We began with a 65-residue minibinder, three helices behind an acidic tail, set against a MADF domain-containing protein.

Target: MSSKLFDTIEFLKSYEEHPCLWNKTIPDFHNRLKRDAAEEQLLPISGLANIKELHAKIRSIRGTYNQEVAKINKSMRTGSGTSDIYKPKLQWFSYADSFLRKNVDLNMQTESNLVS

Starting binder: DDDDDDDDDGFSDDEAIETLARMVLRYAGGDDEEINKVLEEMLNDGYSEYWVERIRKRVEKLKRQ

Predicted complex (target, then binder):
Amino acid sequence: MSSKLFDTIEFLKSYEEHPCLWNKTIPDFHNRLKRDAAEEQLLPISGLANIKELHAKIRSIRGTYNQEVAKINKSMRTGSGTSDIYKPKLQWFSYADSFLRKNVDLNMQTESNLVS
Amino acid sequence: DDDDDDDDDGFSDDEAIETLARMVLRYAGGDDEEINKVLEEMLNDGYSEYWVERIRKRVEKLKRQ
């Protein structure tokens, strides 16, 4: 039986509900009181013992997500075709990408062939 | 030129690795087979091998205290 420690999908669902912890574009991201309250709500869902462990889990998840995005971006620059583009294998990548994408902007303007 | 994701609060990878290593020891109790089980579950949950291997190394050093 898996424990809450090892259920990243469930963790991400709750993490998403607290944008002050991940959305750098909102003022609440810099609001210590709002962030502290969000972390207190998230901690029991995480199965972790304390806030320090929670911060560490968030960092590892964000770091892993960013590594996957970086692999995708690198494959786009060096690949000669779409079959060379890196495809993440993490089951939770699609979910994380659905709300963390705001910090990832592949292009300022897409001028390439629309279907290429 | 856009590198605003590098440090948003000063918490480093090394600090996170230390914390997670101590978590693994609290969960596994210092037993090598239990430690390996916890680390494999972390891999299955999607922690990257980069994180898990660094955590494993730190766990082994902490066991010696």

Every structure and effect here came from computer prediction, with nothing measured.

The binder's first helix lay along the target's Lys52, Glu53, Ala56 and Arg59, while its second covered the target's Phe6 and Thr8. The next loop and third helix met the target's Arg59, Ser60, Thr64 and Gln67. Each variant carried swaps in the binder and faced the baseline, the best design so far, which stayed unless I say otherwise.

## Positions 9 and 59

We opened with Asp9→Asn in the tail and Val59→Ala in the third helix, where neither residue steadily touched the target. The variant was predicted to bind about as strongly as the baseline. The replacements made no steady contact either, though the binder's Ser48 lost its hydrogen bond to the target's Gln67.

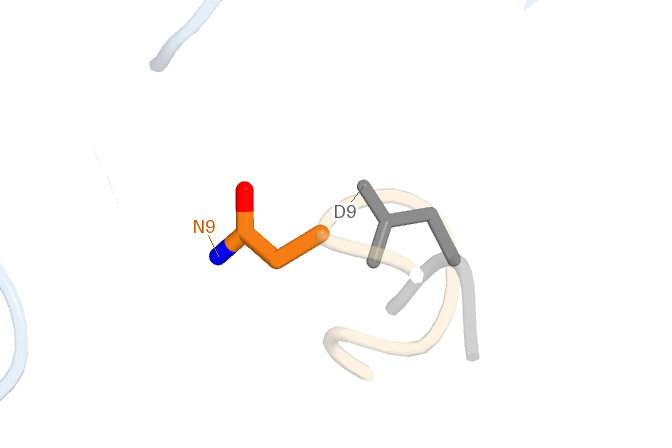
Asp9→Asn, with no target residue near enough to draw; close-ups show old side chains gray, new ones orange and target residues blue. Each close-up shows one of several predicted models, with close polar atoms joined by dashes; the text goes by what most predictions agree on, which may be fewer bonds.

## Position 27

Tyr27→His changed a first-helix ring resting on the target's Leu5. Our model suggested that recognition was essentially unaffected. Histidine rested there too, so a smaller ring apparently sufficed.

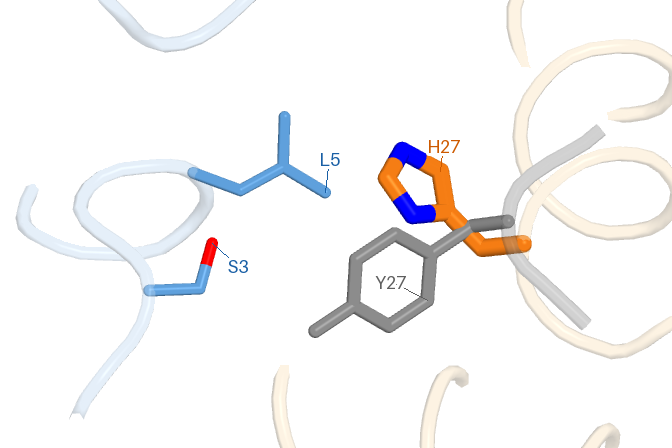
Tyr27→His beside the target's Ser3 and Leu5.

## Position 8

Asp8→Glu lengthened a tail residue with no steady partner. The predicted grip was hardly tighter or looser than before. Glutamate kept the charge and likewise found no partner.

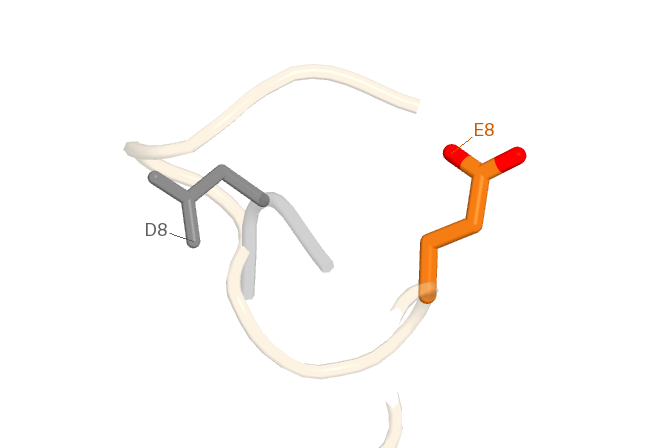
Asp8→Glu, old binder overlaid on the new pose, with no target residue near enough to draw.

## Positions 12 and 38

Ser12→Thr altered a loop residue grazing the target's Arg59, and Val38→Thr a second-helix residue against its Phe6. Together they left the modelled grip about unchanged. Both contacts persisted, perhaps because threonine resembles serine in chemistry and valine in shape.

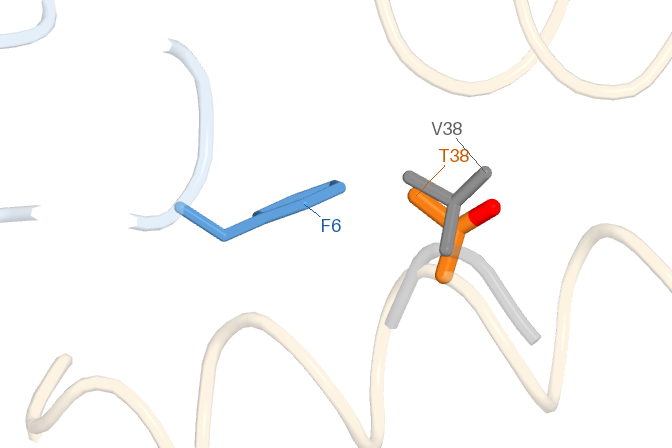
Val38→Thr beside the target's Phe6.

## Positions 11 and 19

Next came Phe11→Tyr and Thr19→Tyr. Phe11, in the tail, lay against the target's His55, Ala56 and Arg59; Thr19, in the first helix, against its Lys52, Glu53 and Ala56. Predicted binding fell sharply. The model could no longer place the binder reliably. Crowding was plausible, but we couldn't blame either tyrosine individually.

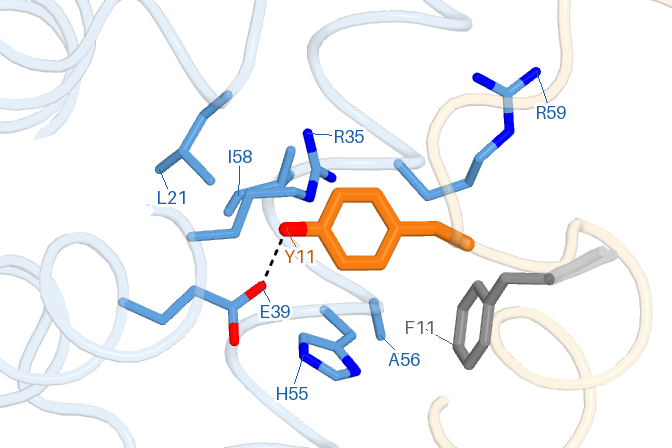
Phe11→Tyr with target residues including His55, Ala56 and Arg59.

## Position 47

Tyr47→Leu changed the loop after the second helix, where tyrosine leaned on the target's Ser60. This variant was predicted to bind more strongly, and became the baseline. Leucine touched both Ser60 and the target's Phe6, although the binder's Glu41 lost contact with that ring. A compact, branched hydrocarbon probably fitted this spot better.

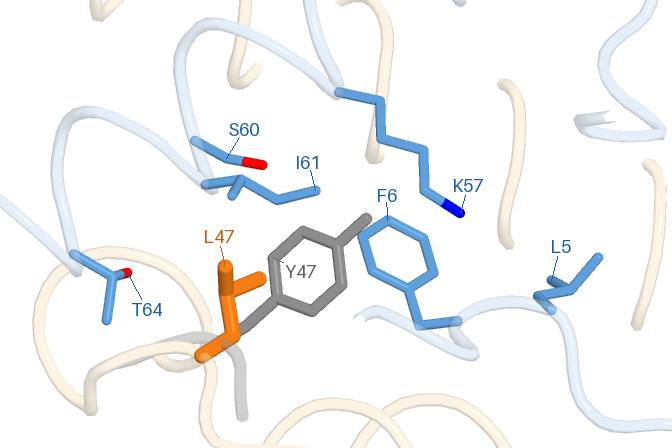
Tyr47→Leu with target residues including Phe6 and Ser60.

## Positions 16 and 19

Ala16→Asp and Thr19→Ile both sat in the first helix, Ala16 against the target's Ala56 and Arg59, Thr19 against its Lys52, Glu53 and Ala56. Our model suggested that the pair hindered recognition. The packing survived, and Asp16 formed a salt bridge with Arg59, but the binder's Asp13 lost its own. The acids may have competed, though isoleucine could also have contributed.

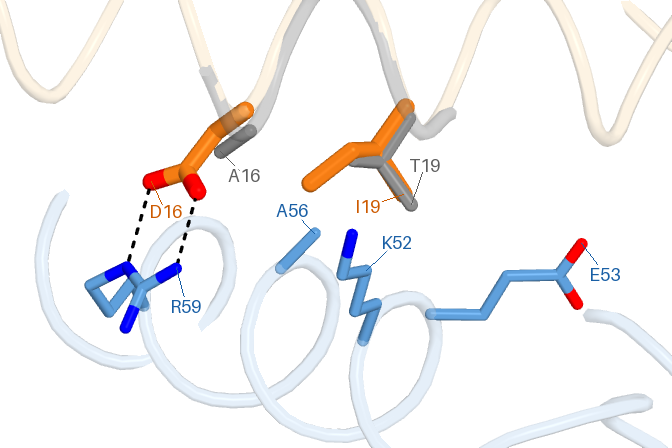
Ala16→Asp and Thr19→Ile facing the target's Lys52, Glu53, Ala56 and Arg59.

## Position 48

Ser48→Gln replaced a loop serine that hydrogen-bonded to the target's Gln67 and, through its backbone, to Thr64. The computed grip was looser than before. Glutamine touched both but bonded to neither, and was probably too long for that geometry. The binder's Phe11 regained contact with the target's Arg59, evidently without compensating.

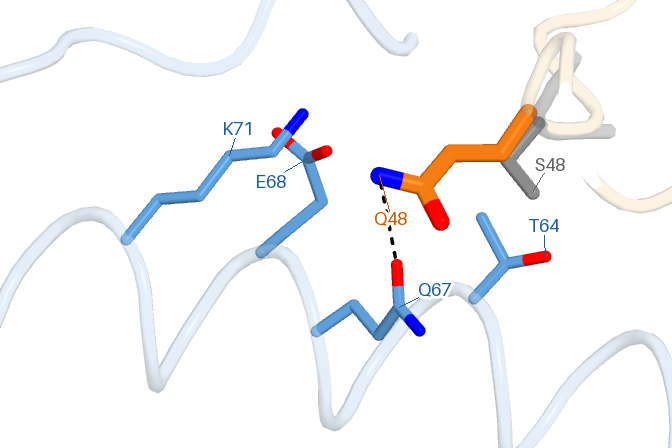
Ser48→Gln near the target's Thr64, Gln67, Glu68 and Lys71.

## Positions 9 and 11

Asp9→Asn returned, now with Phe11→Met. In this baseline, neither tail residue held a steady contact. Adding the pair improved the predicted grip, and both were carried forward.

Asn9 hydrogen-bonded to the target's Arg35 and His55. Met11 settled against its His55 and Ala56, with a backbone hydrogen bond to Arg59, and the binder's Glu41 returned to the target's Phe6. Flexible methionine may have helped seat the tail: Asn9 had found no partner earlier, but methionine was never tested alone.

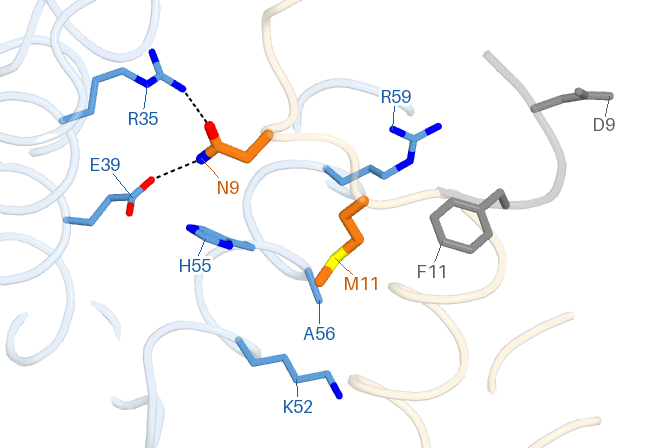
Phe11→Met and Asp9→Asn near the target's Arg35, His55, Ala56 and Arg59, old binder overlaid on the new pose.

## Positions 2 and 12

Asp2→Glu changed a tail residue without a steady partner, while Ser12→Thr revisited the serine skimming the target's Arg59. Predicted binding rose, giving us a new baseline. Glu2 remained unengaged and Thr12 still only skimmed Arg59, so the contacts didn't explain the gain.

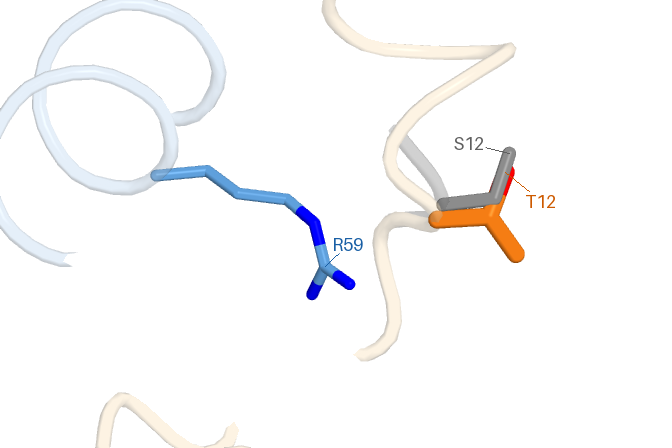
Ser12→Thr beside the target's Arg59.

## Positions 45 and 51

Here we had Asp45→Ser and Trp51→Ser. Asp45, in the second helix, touched the target's Phe6 and hydrogen-bonded to Thr8 and, by its backbone, Trp92. Trp51, in the third, covered the target's Arg59 and Ser60. The variant was predicted to bind far less strongly.

Ser45 kept those partners, now bonding to Thr8 through its backbone. Ser51 made no steady contact, and the binder's Ser48 lost its packing on the target's Thr64 and bond to Gln67. Losing tryptophan's broad surface seemed the likelier cause, though neither swap was isolated.

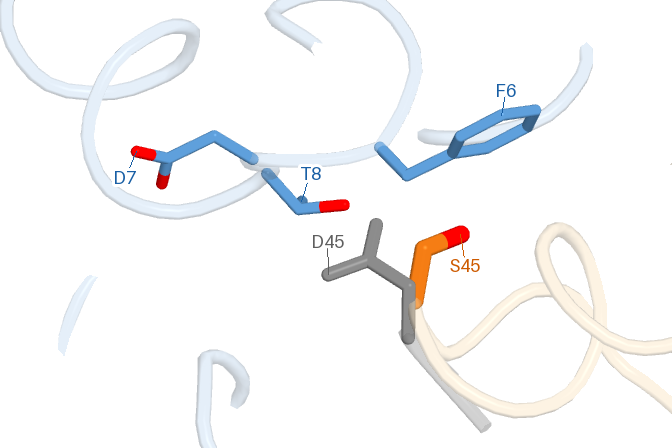
Asp45→Ser beside the target's Phe6, Asp7 and Thr8.

## Positions 41 and 53

Glu41→Phe changed a second-helix residue against the target's Phe6, and Glu53→Arg a third-helix residue with no steady contact. Our model suggested little effect on recognition. Phe41 kept Phe6 and reached the target's Met1, while Arg53 stayed unengaged. A chain end may have been too mobile to offer much.

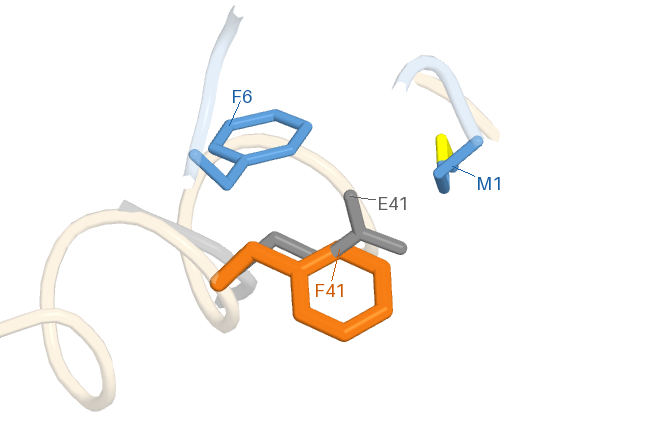
Glu41→Phe with the target's Met1 and Phe6.

## Position 41

Glu41→Phe then appeared alone, again replacing the glutamate on the target's Phe6. The predicted grip was much as before. The ring again touched the target's Met1 and Phe6, while the binder's Met23 slipped off its Leu5. Extra hydrophobic surface here apparently brought no net benefit.

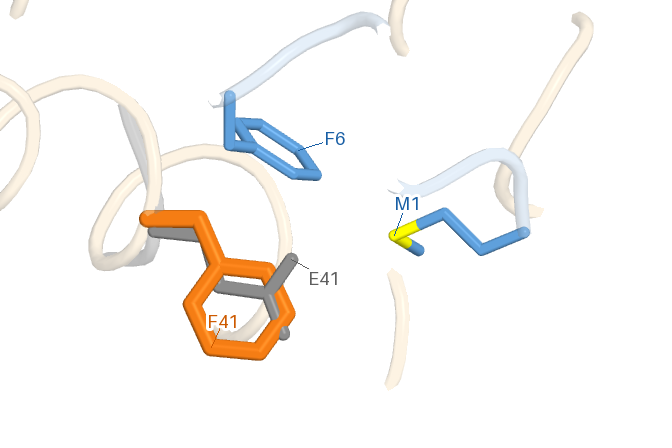
Glu41→Phe as a single swap, beside the target's Met1 and Phe6.

## Positions 9 and 19

Asn9→Asp came with Thr19→Ser. Asn9 hydrogen-bonded to the target's Arg35 and touched His55; Thr19 sat against its Lys52, Glu53 and Ala56. These swaps loosened the modelled grip. Asp9 bonded to His55 instead of Arg35, and serine, lacking threonine's methyl group, only brushed the old partners. Either change could have mattered.

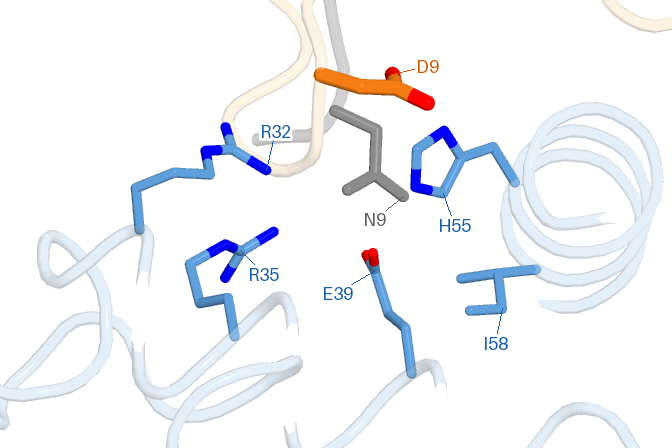
Asn9→Asp with target residues including Arg35 and His55.

## Positions 13 and 26

Asp13→Glu and Arg26→Ala altered first-helix residues that formed salt bridges with the target's Arg59 and Glu53, respectively. Predicted binding went down. Both bridges vanished, as did the hydrogen bond from the binder's Tyr27 to the target's Gly47 backbone. Glu13 kept its charge yet scarcely reached Arg59, suggesting that geometry mattered too, though the alanine confounded the result.

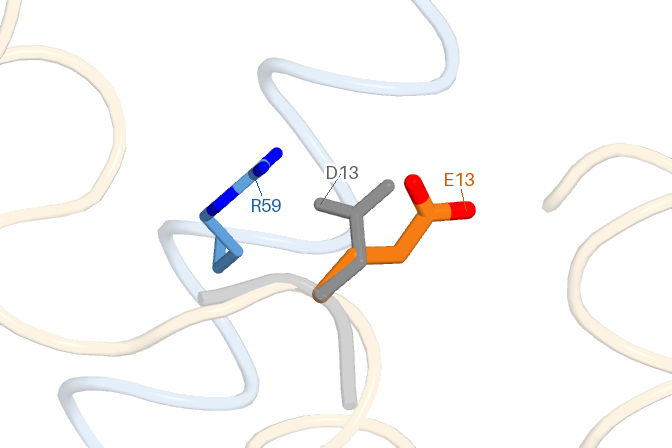
Asp13→Glu beside the target's Arg59.

## Position 13

Asp13→Phe changed only the acid paired with the target's Arg59. The variant was predicted to bind less strongly. Aromatic rings can stack on arginine, but this one merely grazed it, so the lost salt bridge was the likely cost.

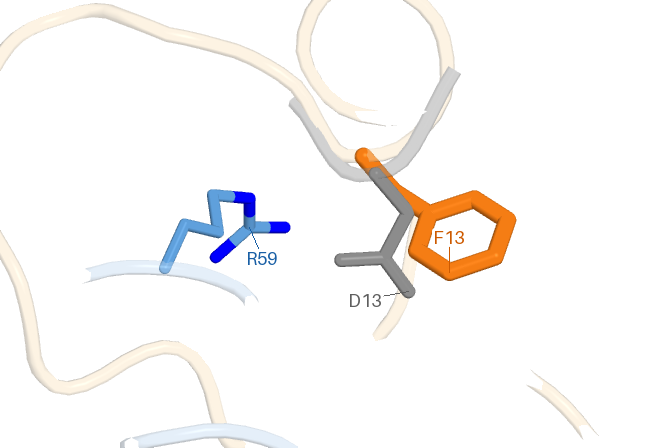
Asp13→Phe beside the target's Arg59.

## Position 23

Met23→Pro replaced a first-helix residue lying against the target's Leu5 and Glu53. Our model suggested that it hindered recognition. Proline kept Glu53 but traded Leu5 for the target's Leu48. Short, and lacking a backbone amide hydrogen, it may also have strained the helix.

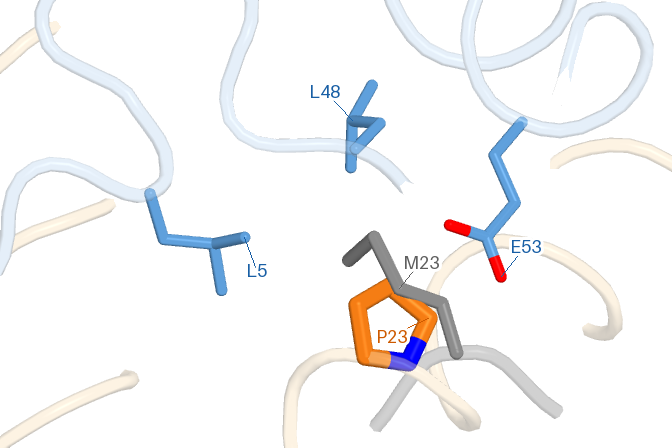
Met23→Pro among the target's Leu5, Leu48 and Glu53.

## Positions 41 and 48

Glu41→Ser shortened the residue on the target's Phe6, and Ser48→Thr enlarged the one bonded to its Thr64 and Gln67. The computed grip was far looser. Ser41 hardly touched Phe6, while Thr48 kept the Gln67 bond but lost the backbone bond to Thr64, which bonded to the binder's Trp51 instead. Like glutamine, threonine may have displaced the loop, though the shorter Ser41 could have shared the blame.

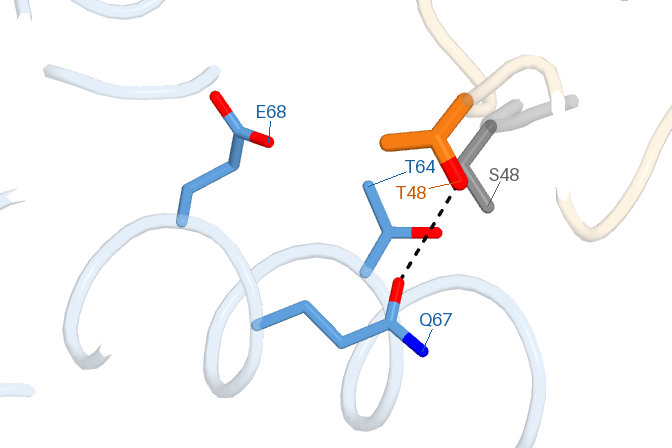
Ser48→Thr near the target's Thr64, Gln67 and Glu68.

## Positions 20 and 47

Leu20→Phe changed a first-helix residue on the target's Ala56, and Leu47→Pro the loop residue on its Ser60. Together they greatly loosened the predicted grip. Yet Phe20 added the target's Phe6, Lys57 and Ser60, and Pro47 kept Ser60. The contacts didn't explain the drop; crowding or a constrained loop might have.

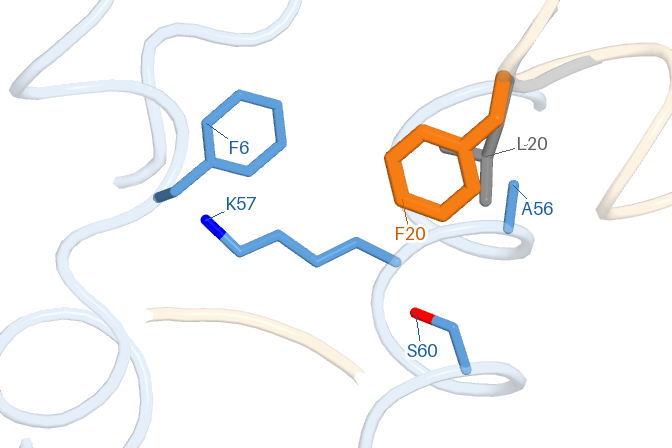
Leu20→Phe among the target's Phe6, Ala56, Lys57 and Ser60.

## Where we ended

The best design carried Asp2→Glu, Asp9→Asn, Phe11→Met, Ser12→Thr and Tyr47→Leu. It was predicted to bind far better than the start, with a confidently modelled interface.

Final binder: DEDDDDDDNGMTDDEAIETLARMVLRYAGGDDEEINKVLEEMLNDGLSEYWVERIRKRVEKLKRQ

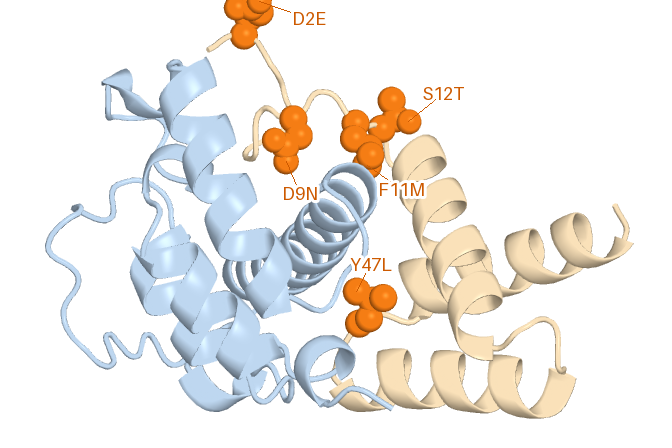
The final complex, target pale blue and binder pale orange, with side chains changed from the start as orange spheres.

So what did this target want? The clearest lessons came from single swaps. The predictions favored a binder with aspartate at 13 for the target's Arg59, compact hydrophobic leucine at 47 by its Ser60, and small, hydrogen-bonding serine at 48 for its Thr64 and Gln67. They also preferred methionine to proline at 23.

Paired swaps pointed, less certainly, to Asn9 and Met11 anchoring the binder's tail around the target's His55, and to the binder's modest-sized Ala16, Thr19 and Leu20 over the target's Ala56. They also supported keeping the binder's Arg26 for the target's Glu53, Asp45 for its Thr8, and broad Trp51 across its Arg59 and Ser60.

Binder positions 27 and 41 tolerated alternative or added rings. Otherwise, the predictions argued against extra bulk facing Ala56, a longer side chain at 48, prolines in the interface, and giving up established salt bridges.